Engineer: The target is a Sel1 repeat family protein from Terasakiella.

Target sequence: MFRMMMLLCFVIAVNSPALAQGFGEKDSQKHSMITSLKAYAVYKMGQYDEAYALWLPIAEAGNTTAMINIANMYLQGQGRAVDIAKARAWLLKAQEAGDERAAEQLLEIEG

Starting minibinder sequence: EFNLLSQKPSPKALAEFRMAVVKLLKSNDVDDEIIEEFKDMLDEAENAEEIIDVVEELLDKWIEEN

Predicted structure:
């Protein structure tokens, strides 16, 4: 009886999602920030296909700034033809993830 | 190719990239004290590759401290 209670407490403590999230989140956040900087740098150099390739995987992982940047590339025809529908789709994903900049941009497209 | 990031941009483009770096770090809640510690190295960097290397070191310290 006492041993079962200690094992249960140990399992709960070891499986704490807050501890695992703390370490994993900062490493993931570092990767996202570094990839974003690389994408921004090549974007400013006019390498739009490479910027898109760098932003796309972090946007798919939930990075709302990358979603907005991809949407802006579709709005401005950078490396690809202007595509308002694809831009809107990315902005809706960013808005659903809580990014208010995306909500403001959606109003401009709809207005 | 990695050569793209080692290309030397105009002084204006380099300054704009440094400002974008600081804005990104602050929006991700990196402490101002850590950013200030690496400010001289960011100012000395001559291309995007060097700036990104400094940021990698900065972020390693940020992770280590929290």
């Amino acid at each position: 009886m006492f041993r079962m209670m200690m094992l249960l407490c140990f399992v709960i403590a070891v499986n704490s999602p807050a501890l695992a999230q703390g370490f994993g989140e900062k490493d993931s956040q570092k990767h996202s920030m570094i990839t974003s900087l690389k994408a921004y740098a090549v974007y400013k150099m006019g390498q739009y296909d490479e910027a898109y390739a760098l932003w796309l995987p972090i946007a798919e992982a939930g990075n709302t700034t990358a979603m907005i940047n991809i949407a802006n590339m579709y709005l401005q025809g950078q490396g690809r033809a202007v595509d308002i529908a694809k831009a809107r789709a990315w902005l809706l994903k960013a808005q659903e993830a809580g990014d208010e900049r995306a909500a403001e941009q959606l109003l401009e497209i709809e207005g | 190719e990695f050569n793209l990031l080692s290309q030397k941009p105009s002084p204006k483009a380099l300054a704009e990239f440094r400002m974008a770096v600081v804005k990104l770090l602050k929006s991700n809640d990196v402490d101002d004290e850590i950013i200030e510690e690496f400010k001289d190295m960011l100012d000395e960097a001559e291309n995007a590759e060097e700036i990104i290397d400094v940021v990698e070191e900065l972020l390693d310290k940020w992770i280590e401290e929290n």

Analyst: Every structure and outcome here is a computed prediction, and none comes from measurement.

Engineer: The first step changes the binder from L to Y at position 59 and from W to D at position 62. In which direction does that push binding?

Analyst: Downward, by prediction. In the binder's fourth helix, L59 rests against target K30, M33 and I34, while W62 covers target K26, Q29 and M33. Y59 gains a hydrogen bond to target Q29 but gives up I34, and D62 makes no lasting contact. Lost nonpolar coverage is a plausible cause, though the blame cannot be divided between the changes. The starting sequence remains the working design.

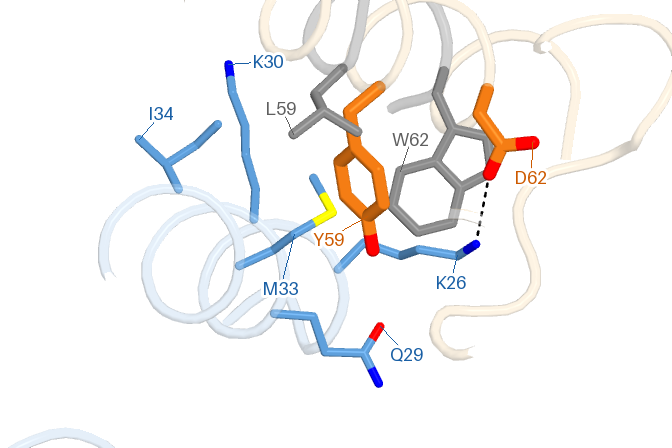
L to Y at position 59 and W to D at position 62, with old side chains in gray, new ones in orange, and target K26, Q29, K30, M33 and I34 in blue. In every panel, a dashed line is a polar contact in that particular model; the text counts only contacts that most of the models share.

Engineer: Suppose the working design acquires F to Y at position 17 and D to E at position 60. Which way would binding move?

Analyst: Probably nowhere; the prediction stays flat, and neither change is kept. Y17, in the second helix, retains the ring's contacts with target L37, Y40 and A41 and adds a hydrogen bond to the L37 backbone. Binder E60 preserves the salt bridge to target K30. Both replacements seem to conserve the chemistry already in use.

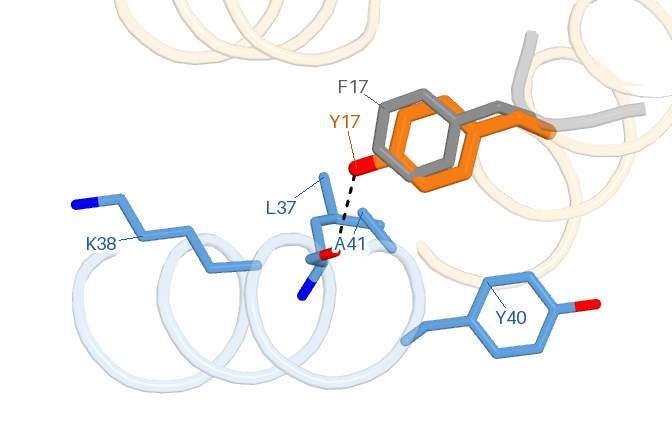
F to Y at position 17, beside target L37, K38, Y40 and A41.

Engineer: Classify L to Y at position 5 with L to W at position 59: enhancing, neutral or detrimental to affinity?

Analyst: Detrimental, as modelled. Y5, in the first helix, loses leucine's contact with target K38. W59 trades target I34 for Q29, and neighboring binder W62 comes away from target K26 and M33. A bulky ring at 59 may crowd its neighbor, but the change at 5 could also contribute.

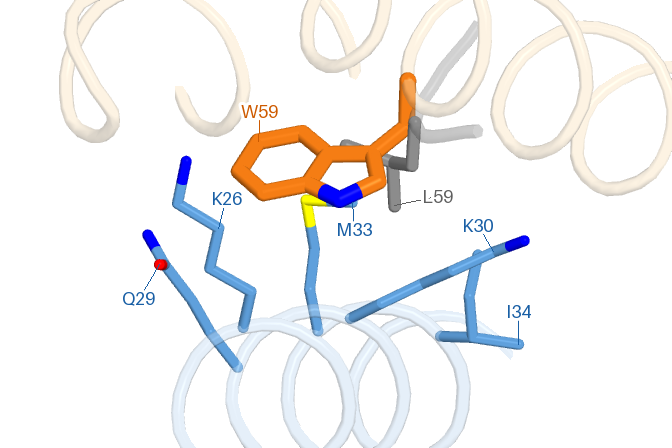
L to W at position 59, among target K26, Q29, K30, M33 and I34.

Engineer: In which direction does L to R at position 59, alone, push binding?

Analyst: Sharply downward, in the prediction. The variant has no reliable placement on the target, so its contacts are unknown. Leucine sits between target M33, I34 and K30, and I infer that a long, positive side chain is poorly suited to a greasy patch bordered by lysine.

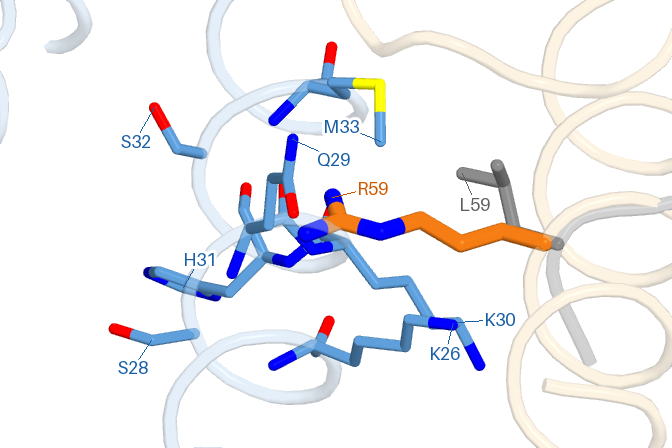
L to R at position 59, with the variant laid onto the earlier design's pose near target K26, Q29, K30 and M33.

Engineer: If the working design takes I to F at position 52, where would binding go?

Analyst: Far down, by prediction. I52, in the fourth helix, nestles against target I34, L37 and K38. Phenylalanine keeps L37 and K38 but loses I34, as does binder V55. Binder L4 also leaves target Q47, while L5 picks up target M45. Being hydrophobic is apparently not enough here, and the rigid ring may keep the helix from settling.

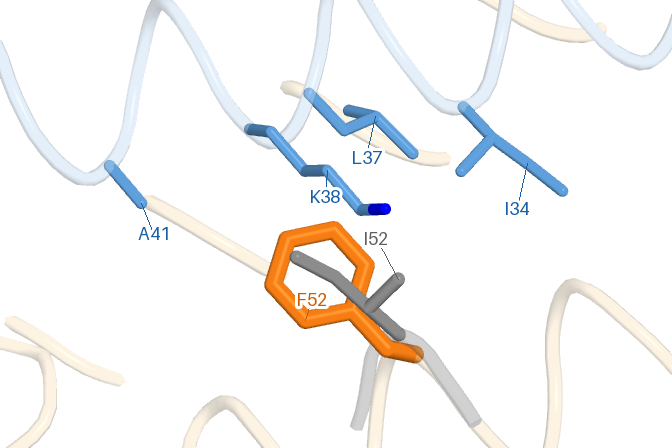
I to F at position 52, with target I34, L37, K38 and A41.

Engineer: Is N to W at position 28 enhancing, neutral or detrimental?

Analyst: Strongly detrimental to predicted affinity. N28, in the second helix, hydrogen-bonds to target Q29, including through the backbone, and touches target M33. Tryptophan keeps only M33, and binder W62 loses its own contact with that methionine. Binder E56 newly reaches target K30, but the lost polar pairing and added bulk probably matter more.

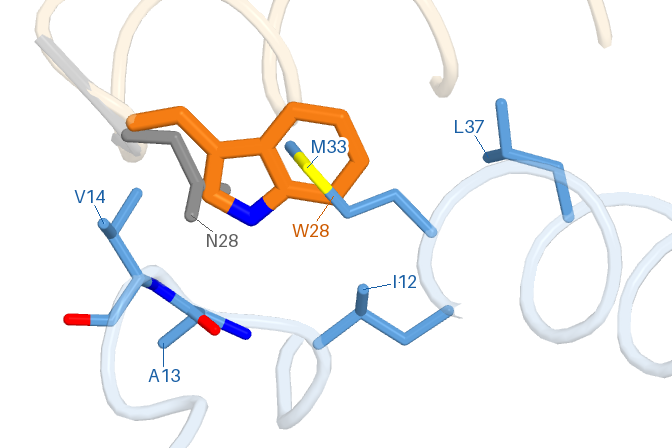
N to W at position 28, with the old binder laid onto the new pose near target I12, A13, V14, M33 and L37.

Engineer: Which way does L to W at position 4 push binding?

Analyst: Nowhere; predicted binding stays put, and the change is not adopted. Like leucine, tryptophan in this first-helix position lies against target V42 and Q47, and it adds a hydrogen bond to Q47. The site seems to have room for a large ring without rewarding it.

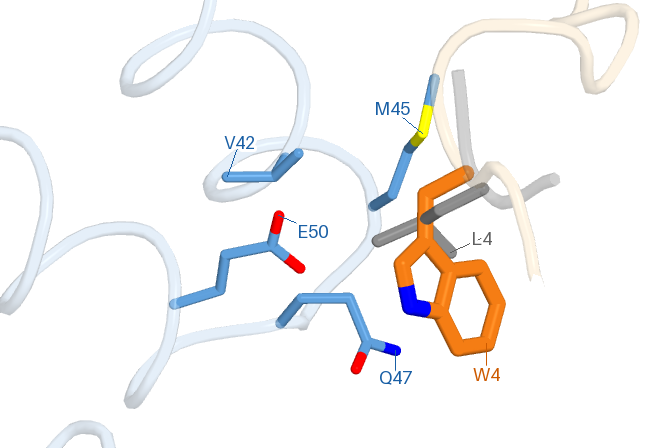
L to W at position 4, beside target V42, M45, Q47 and E50.

Engineer: Imagine L to M at position 5 together with F to W at position 17. How would binding move?

Analyst: Downward is the expectation. M5 preserves the contact with target K38. W17 stays on target Y40 but leaves L37 and A41 and reaches M45. That shift makes the larger ring a suspect, although this step cannot separate the two changes.

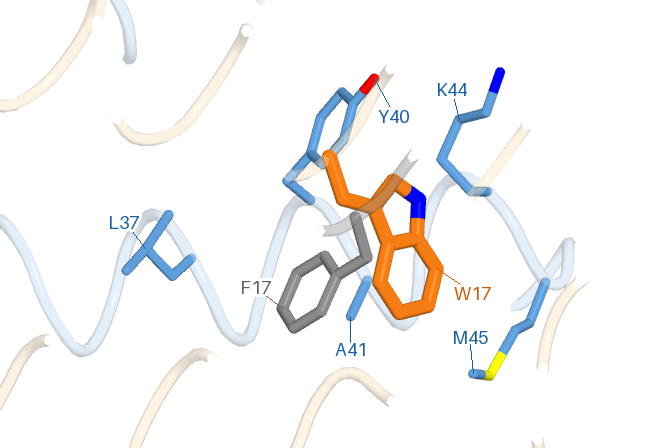
F to W at position 17, with target L37, Y40, A41, K44 and M45.

Engineer: How would you classify N to D at position 3?

Analyst: Detrimental to computed affinity. Neither residue at this first-helix position stays in contact with the target. The change adds a negative charge, and farther along, binder A20 loses touch with target Y40. The contacts do not explain how those are connected.

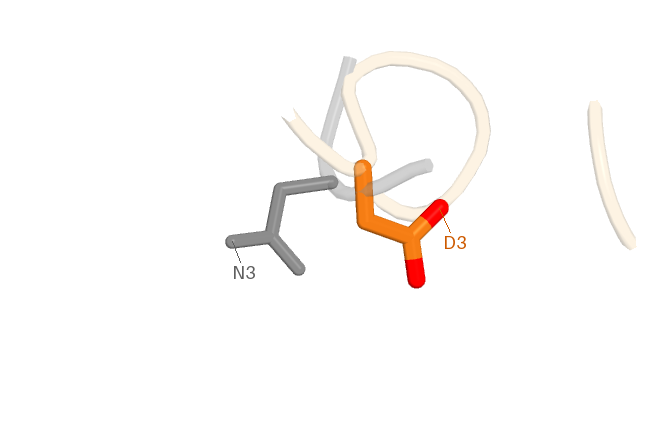
N to D at position 3, with the old binder laid onto the new pose and no target residue close enough to draw.

Engineer: In which direction does F to W at position 17 push binding by itself?

Analyst: Downward, as predicted for the pair. W17 holds target Y40 and A41 but again loses L37, so the ring change is harmful without any change at 5. Phenylalanine and tyrosine both reach L37, which suggests that a single six-membered ring fits this spot better than an indole.

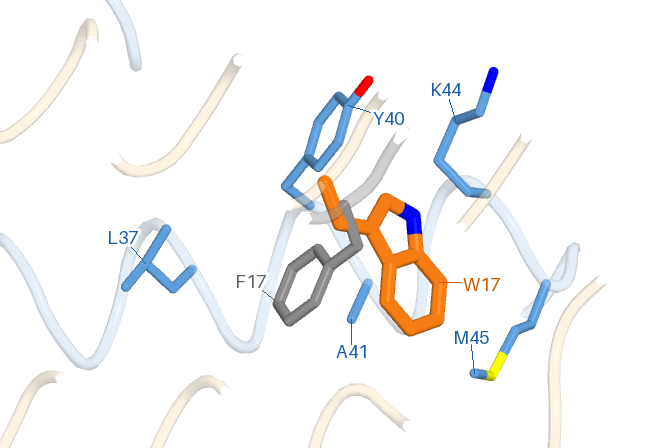
F to W at position 17, near target L37, Y40, A41, K44 and M45.

Engineer: Suppose the working design acquires A to R at position 20 and S to F at position 27. Where would binding go?

Analyst: Upward, by prediction, and both changes enter the working design. Both lie in the second helix. A20 already touches target Y40, and arginine adds a hydrogen bond to it. S27 has no stable partner, whereas F27 lies against target R101, and aromatic rings often pair well with arginine. Binder N28 loses its backbone hydrogen bond with target Q29. Either new interaction, or both, could account for the gain.

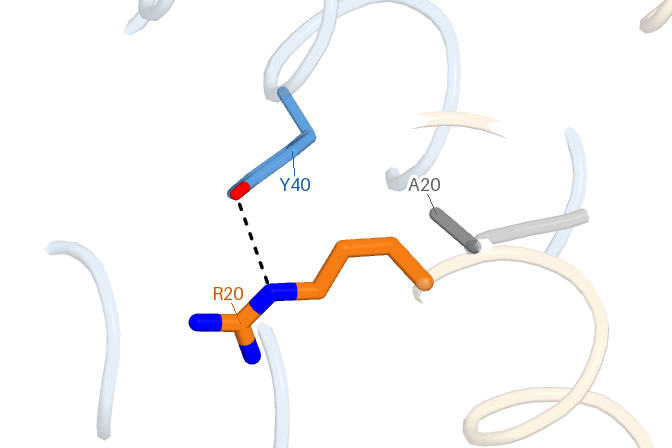
A to R at position 20, beside target Y40.

Engineer: Classify L to I at position 4 with F to K at position 27.

Analyst: Neutral, as modelled, so L4 and F27 stay. Position 4 switches from target Q47 to M45. K27 hydrogen-bonds to target T65 but brings a positive charge near target R101. Binder L5 moves from target K38 to A41 and V42, and binder E16 loses a salt bridge to target K44. Gains and losses may cancel. A ring at 27 looks replaceable, at least in this combination.

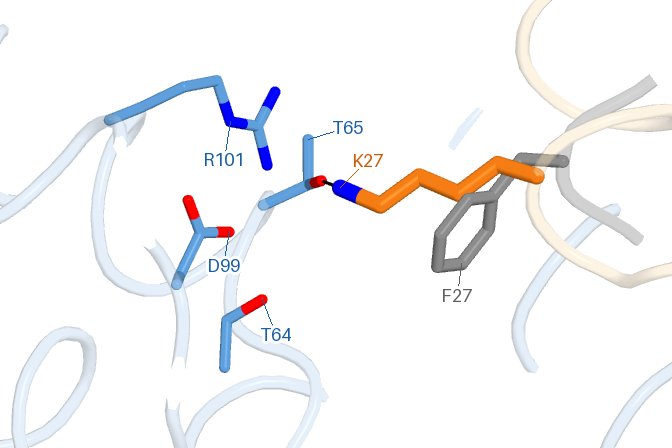
F to K at position 27, among target T64, T65, D99 and R101.

Engineer: Which way does E to S at position 1 push binding?

Analyst: Upward, in the prediction, and S1 joins R20 and F27 in the working design. The glutamate at the binder's tip has no regular partner, while serine touches target E50 and hydrogen-bonds to it. Replacing an acid with a small hydrogen-bond donor plausibly lets the terminus approach that acidic residue. The gain comes even though binder L5 lets go of target K38.

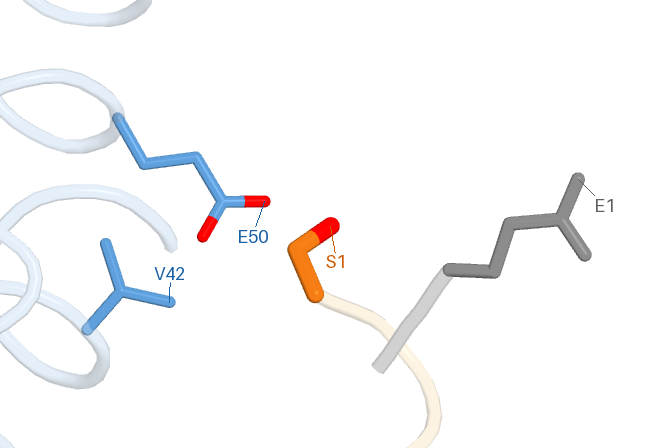
E to S at position 1, with the old binder laid onto the new pose near target V42 and E50.

Engineer: If that design takes V to A at position 21, how would binding move?

Analyst: Probably not at all; the prediction is flat, and V21 stays. Alanine still reaches target L37 from the second helix, so valine's extra bulk seems dispensable. Meanwhile, binder E56 leaves target I34 and forms a salt bridge with target K30.

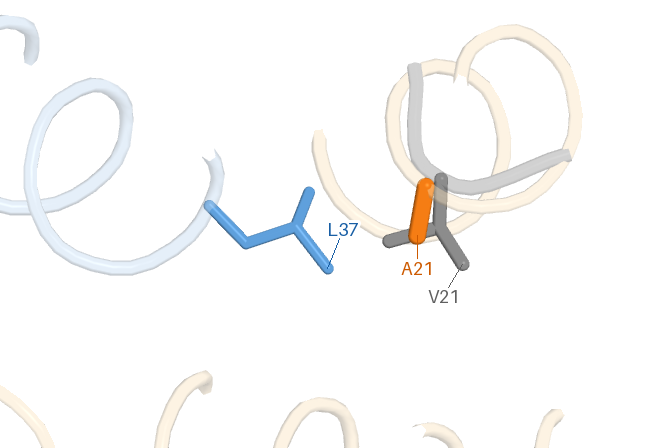
V to A at position 21, beside target L37.

Engineer: With S1, R20 and F27 in place, is F to W at position 17 enhancing, neutral or detrimental?

Analyst: Detrimental to predicted affinity once more. Tryptophan touches target Y40 and A41 but lacks phenylalanine's contact with L37. That loss recurs in every variant with W17, which points to a local problem of shape that the improvements elsewhere do not relieve.

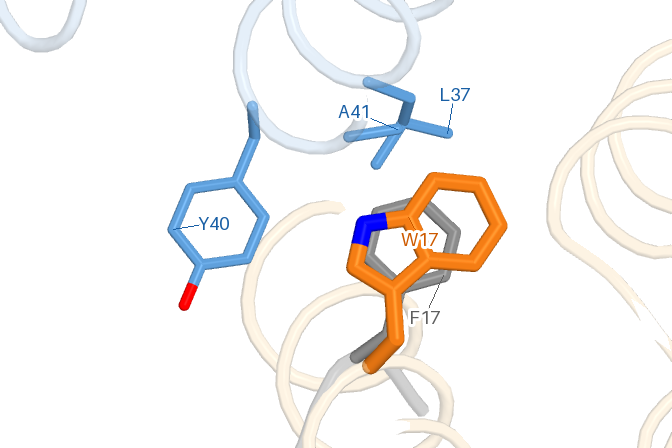
F to W at position 17, with target L37, Y40 and A41.

Engineer: In which direction do S to A at position 10 and V to A at position 21 push binding?

Analyst: Neither way, as computed, and neither is carried forward. Position 10 is in a binder loop and does not engage the target with either side chain. A21 keeps target L37, and binder E56 again swaps target I34 for K30. This mirrors the step with A21 alone, so the loop change appears to add nothing.

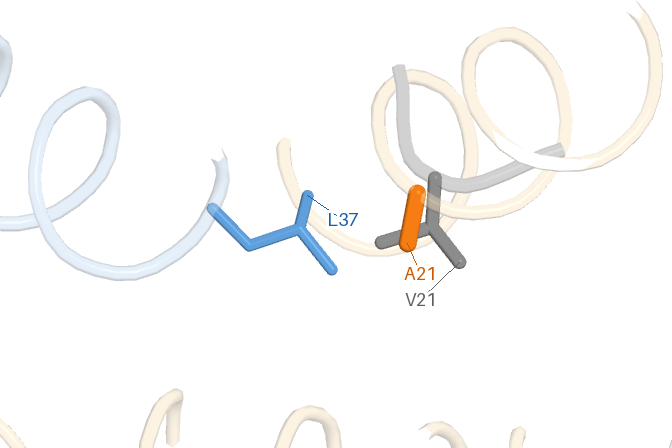
V to A at position 21, next to target L37.

Engineer: Suppose the working design acquires F to L at position 2 and E to S at position 56. Where would binding go?

Analyst: It is expected to stay level, so the working design is unchanged. F2, in the first helix, has no persistent contact, and L2 only grazes target E50. In the fourth helix, E56 leans on target I34, whereas serine hydrogen-bonds to target K30. One modest interaction may be standing in for another.

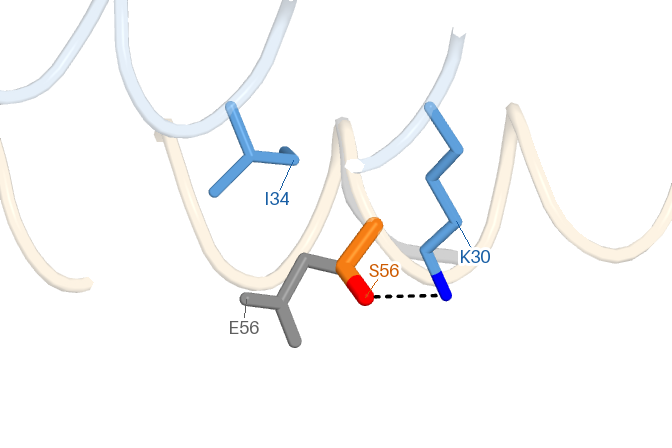
E to S at position 56, with target K30 and I34.

Engineer: Classify F to L at position 2 combined with I to L at the binder's own position 34.

Analyst: Neutral for predicted affinity, and neither is kept. Binder position 34 lies in the third helix, and neither it nor position 2 holds a target contact before or after. Exchanging one nonpolar residue for another at such sites presumably leaves the binding face much as it is.

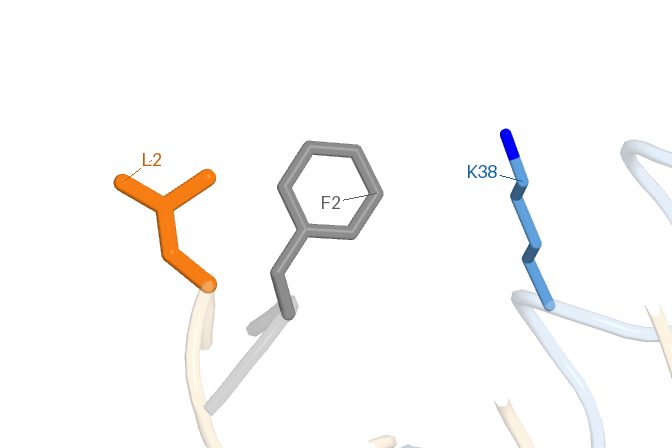
F to L at position 2, with target K38.

Engineer: In which direction does L to N at position 59 push binding?

Analyst: Steeply downward, by prediction. Asparagine keeps target M33 but loses K30 and I34, instead touching target F23 and hydrogen-bonding to the backbone of G24 and E25. Binder W62 loses target K26 and Q29, and binder F17 loses target L37, although binder L4 and L5 regain target V42 and K38. The new polar bonds seem a poor substitute for leucine's nonpolar fit.

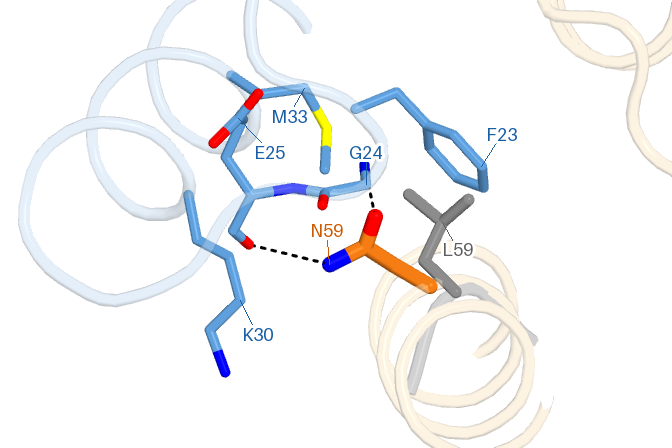
L to N at position 59, with the old binder laid onto the new pose near target F23, G24, E25, K30 and M33.

Engineer: Which design comes out best overall?

Analyst: The one carrying E to S at position 1, A to R at position 20 and S to F at position 27. It is predicted to bind better than the start, and its interface is modelled with confidence.

Final sequence: SFNLLSQKPSPKALAEFRMRVVKLLKFNDVDDEIIEEFKDMLDEAENAEEIIDVVEELLDKWIEEN

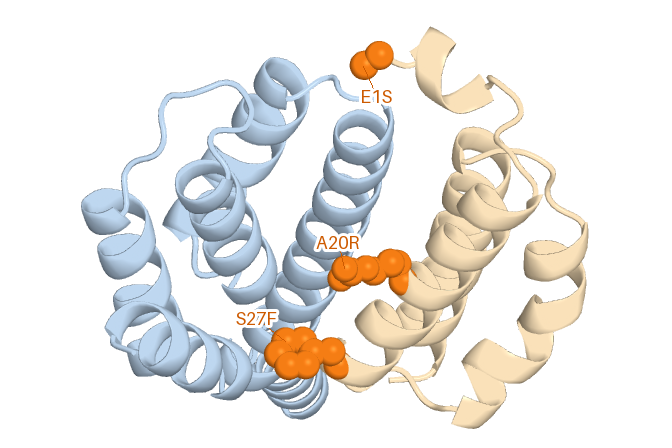
The whole final complex, with the target in pale blue, the binder in pale orange and the side chains that differ from the start as orange spheres.

Engineer: What does this target want from a binder?

Analyst: The predictions favor a closely fitted nonpolar face against target M33, I34, L37, Y40 and A41. The binder's second helix supplies F17, V21 and L24, and its fourth supplies I52, V55 and L59. Binder W62 and I63 extend the cover toward target K26, and an acid at 60 pairs with target K30. Among the residues tried, the preferences are isoleucine at 52, leucine at 59, asparagine at 28, and phenylalanine or perhaps tyrosine at 17. Positions 4, 21 and 56 look more forgiving.

The predicted gains lie around that core: a small hydrogen-bond donor at position 1 facing target E50, and the combination of R20 against target Y40 with F27 against target R101. In the final model, the hydrogen bond to Y40 comes from binder E16, which also pairs with target K44. The predictions disfavor arginine or asparagine at 59, phenylalanine at 52, tryptophan at 17 or 28, and, for unclear reasons, aspartate at 3. Rings at 59 and aspartate at 62 also look unfavorable, though they appear only alongside other changes.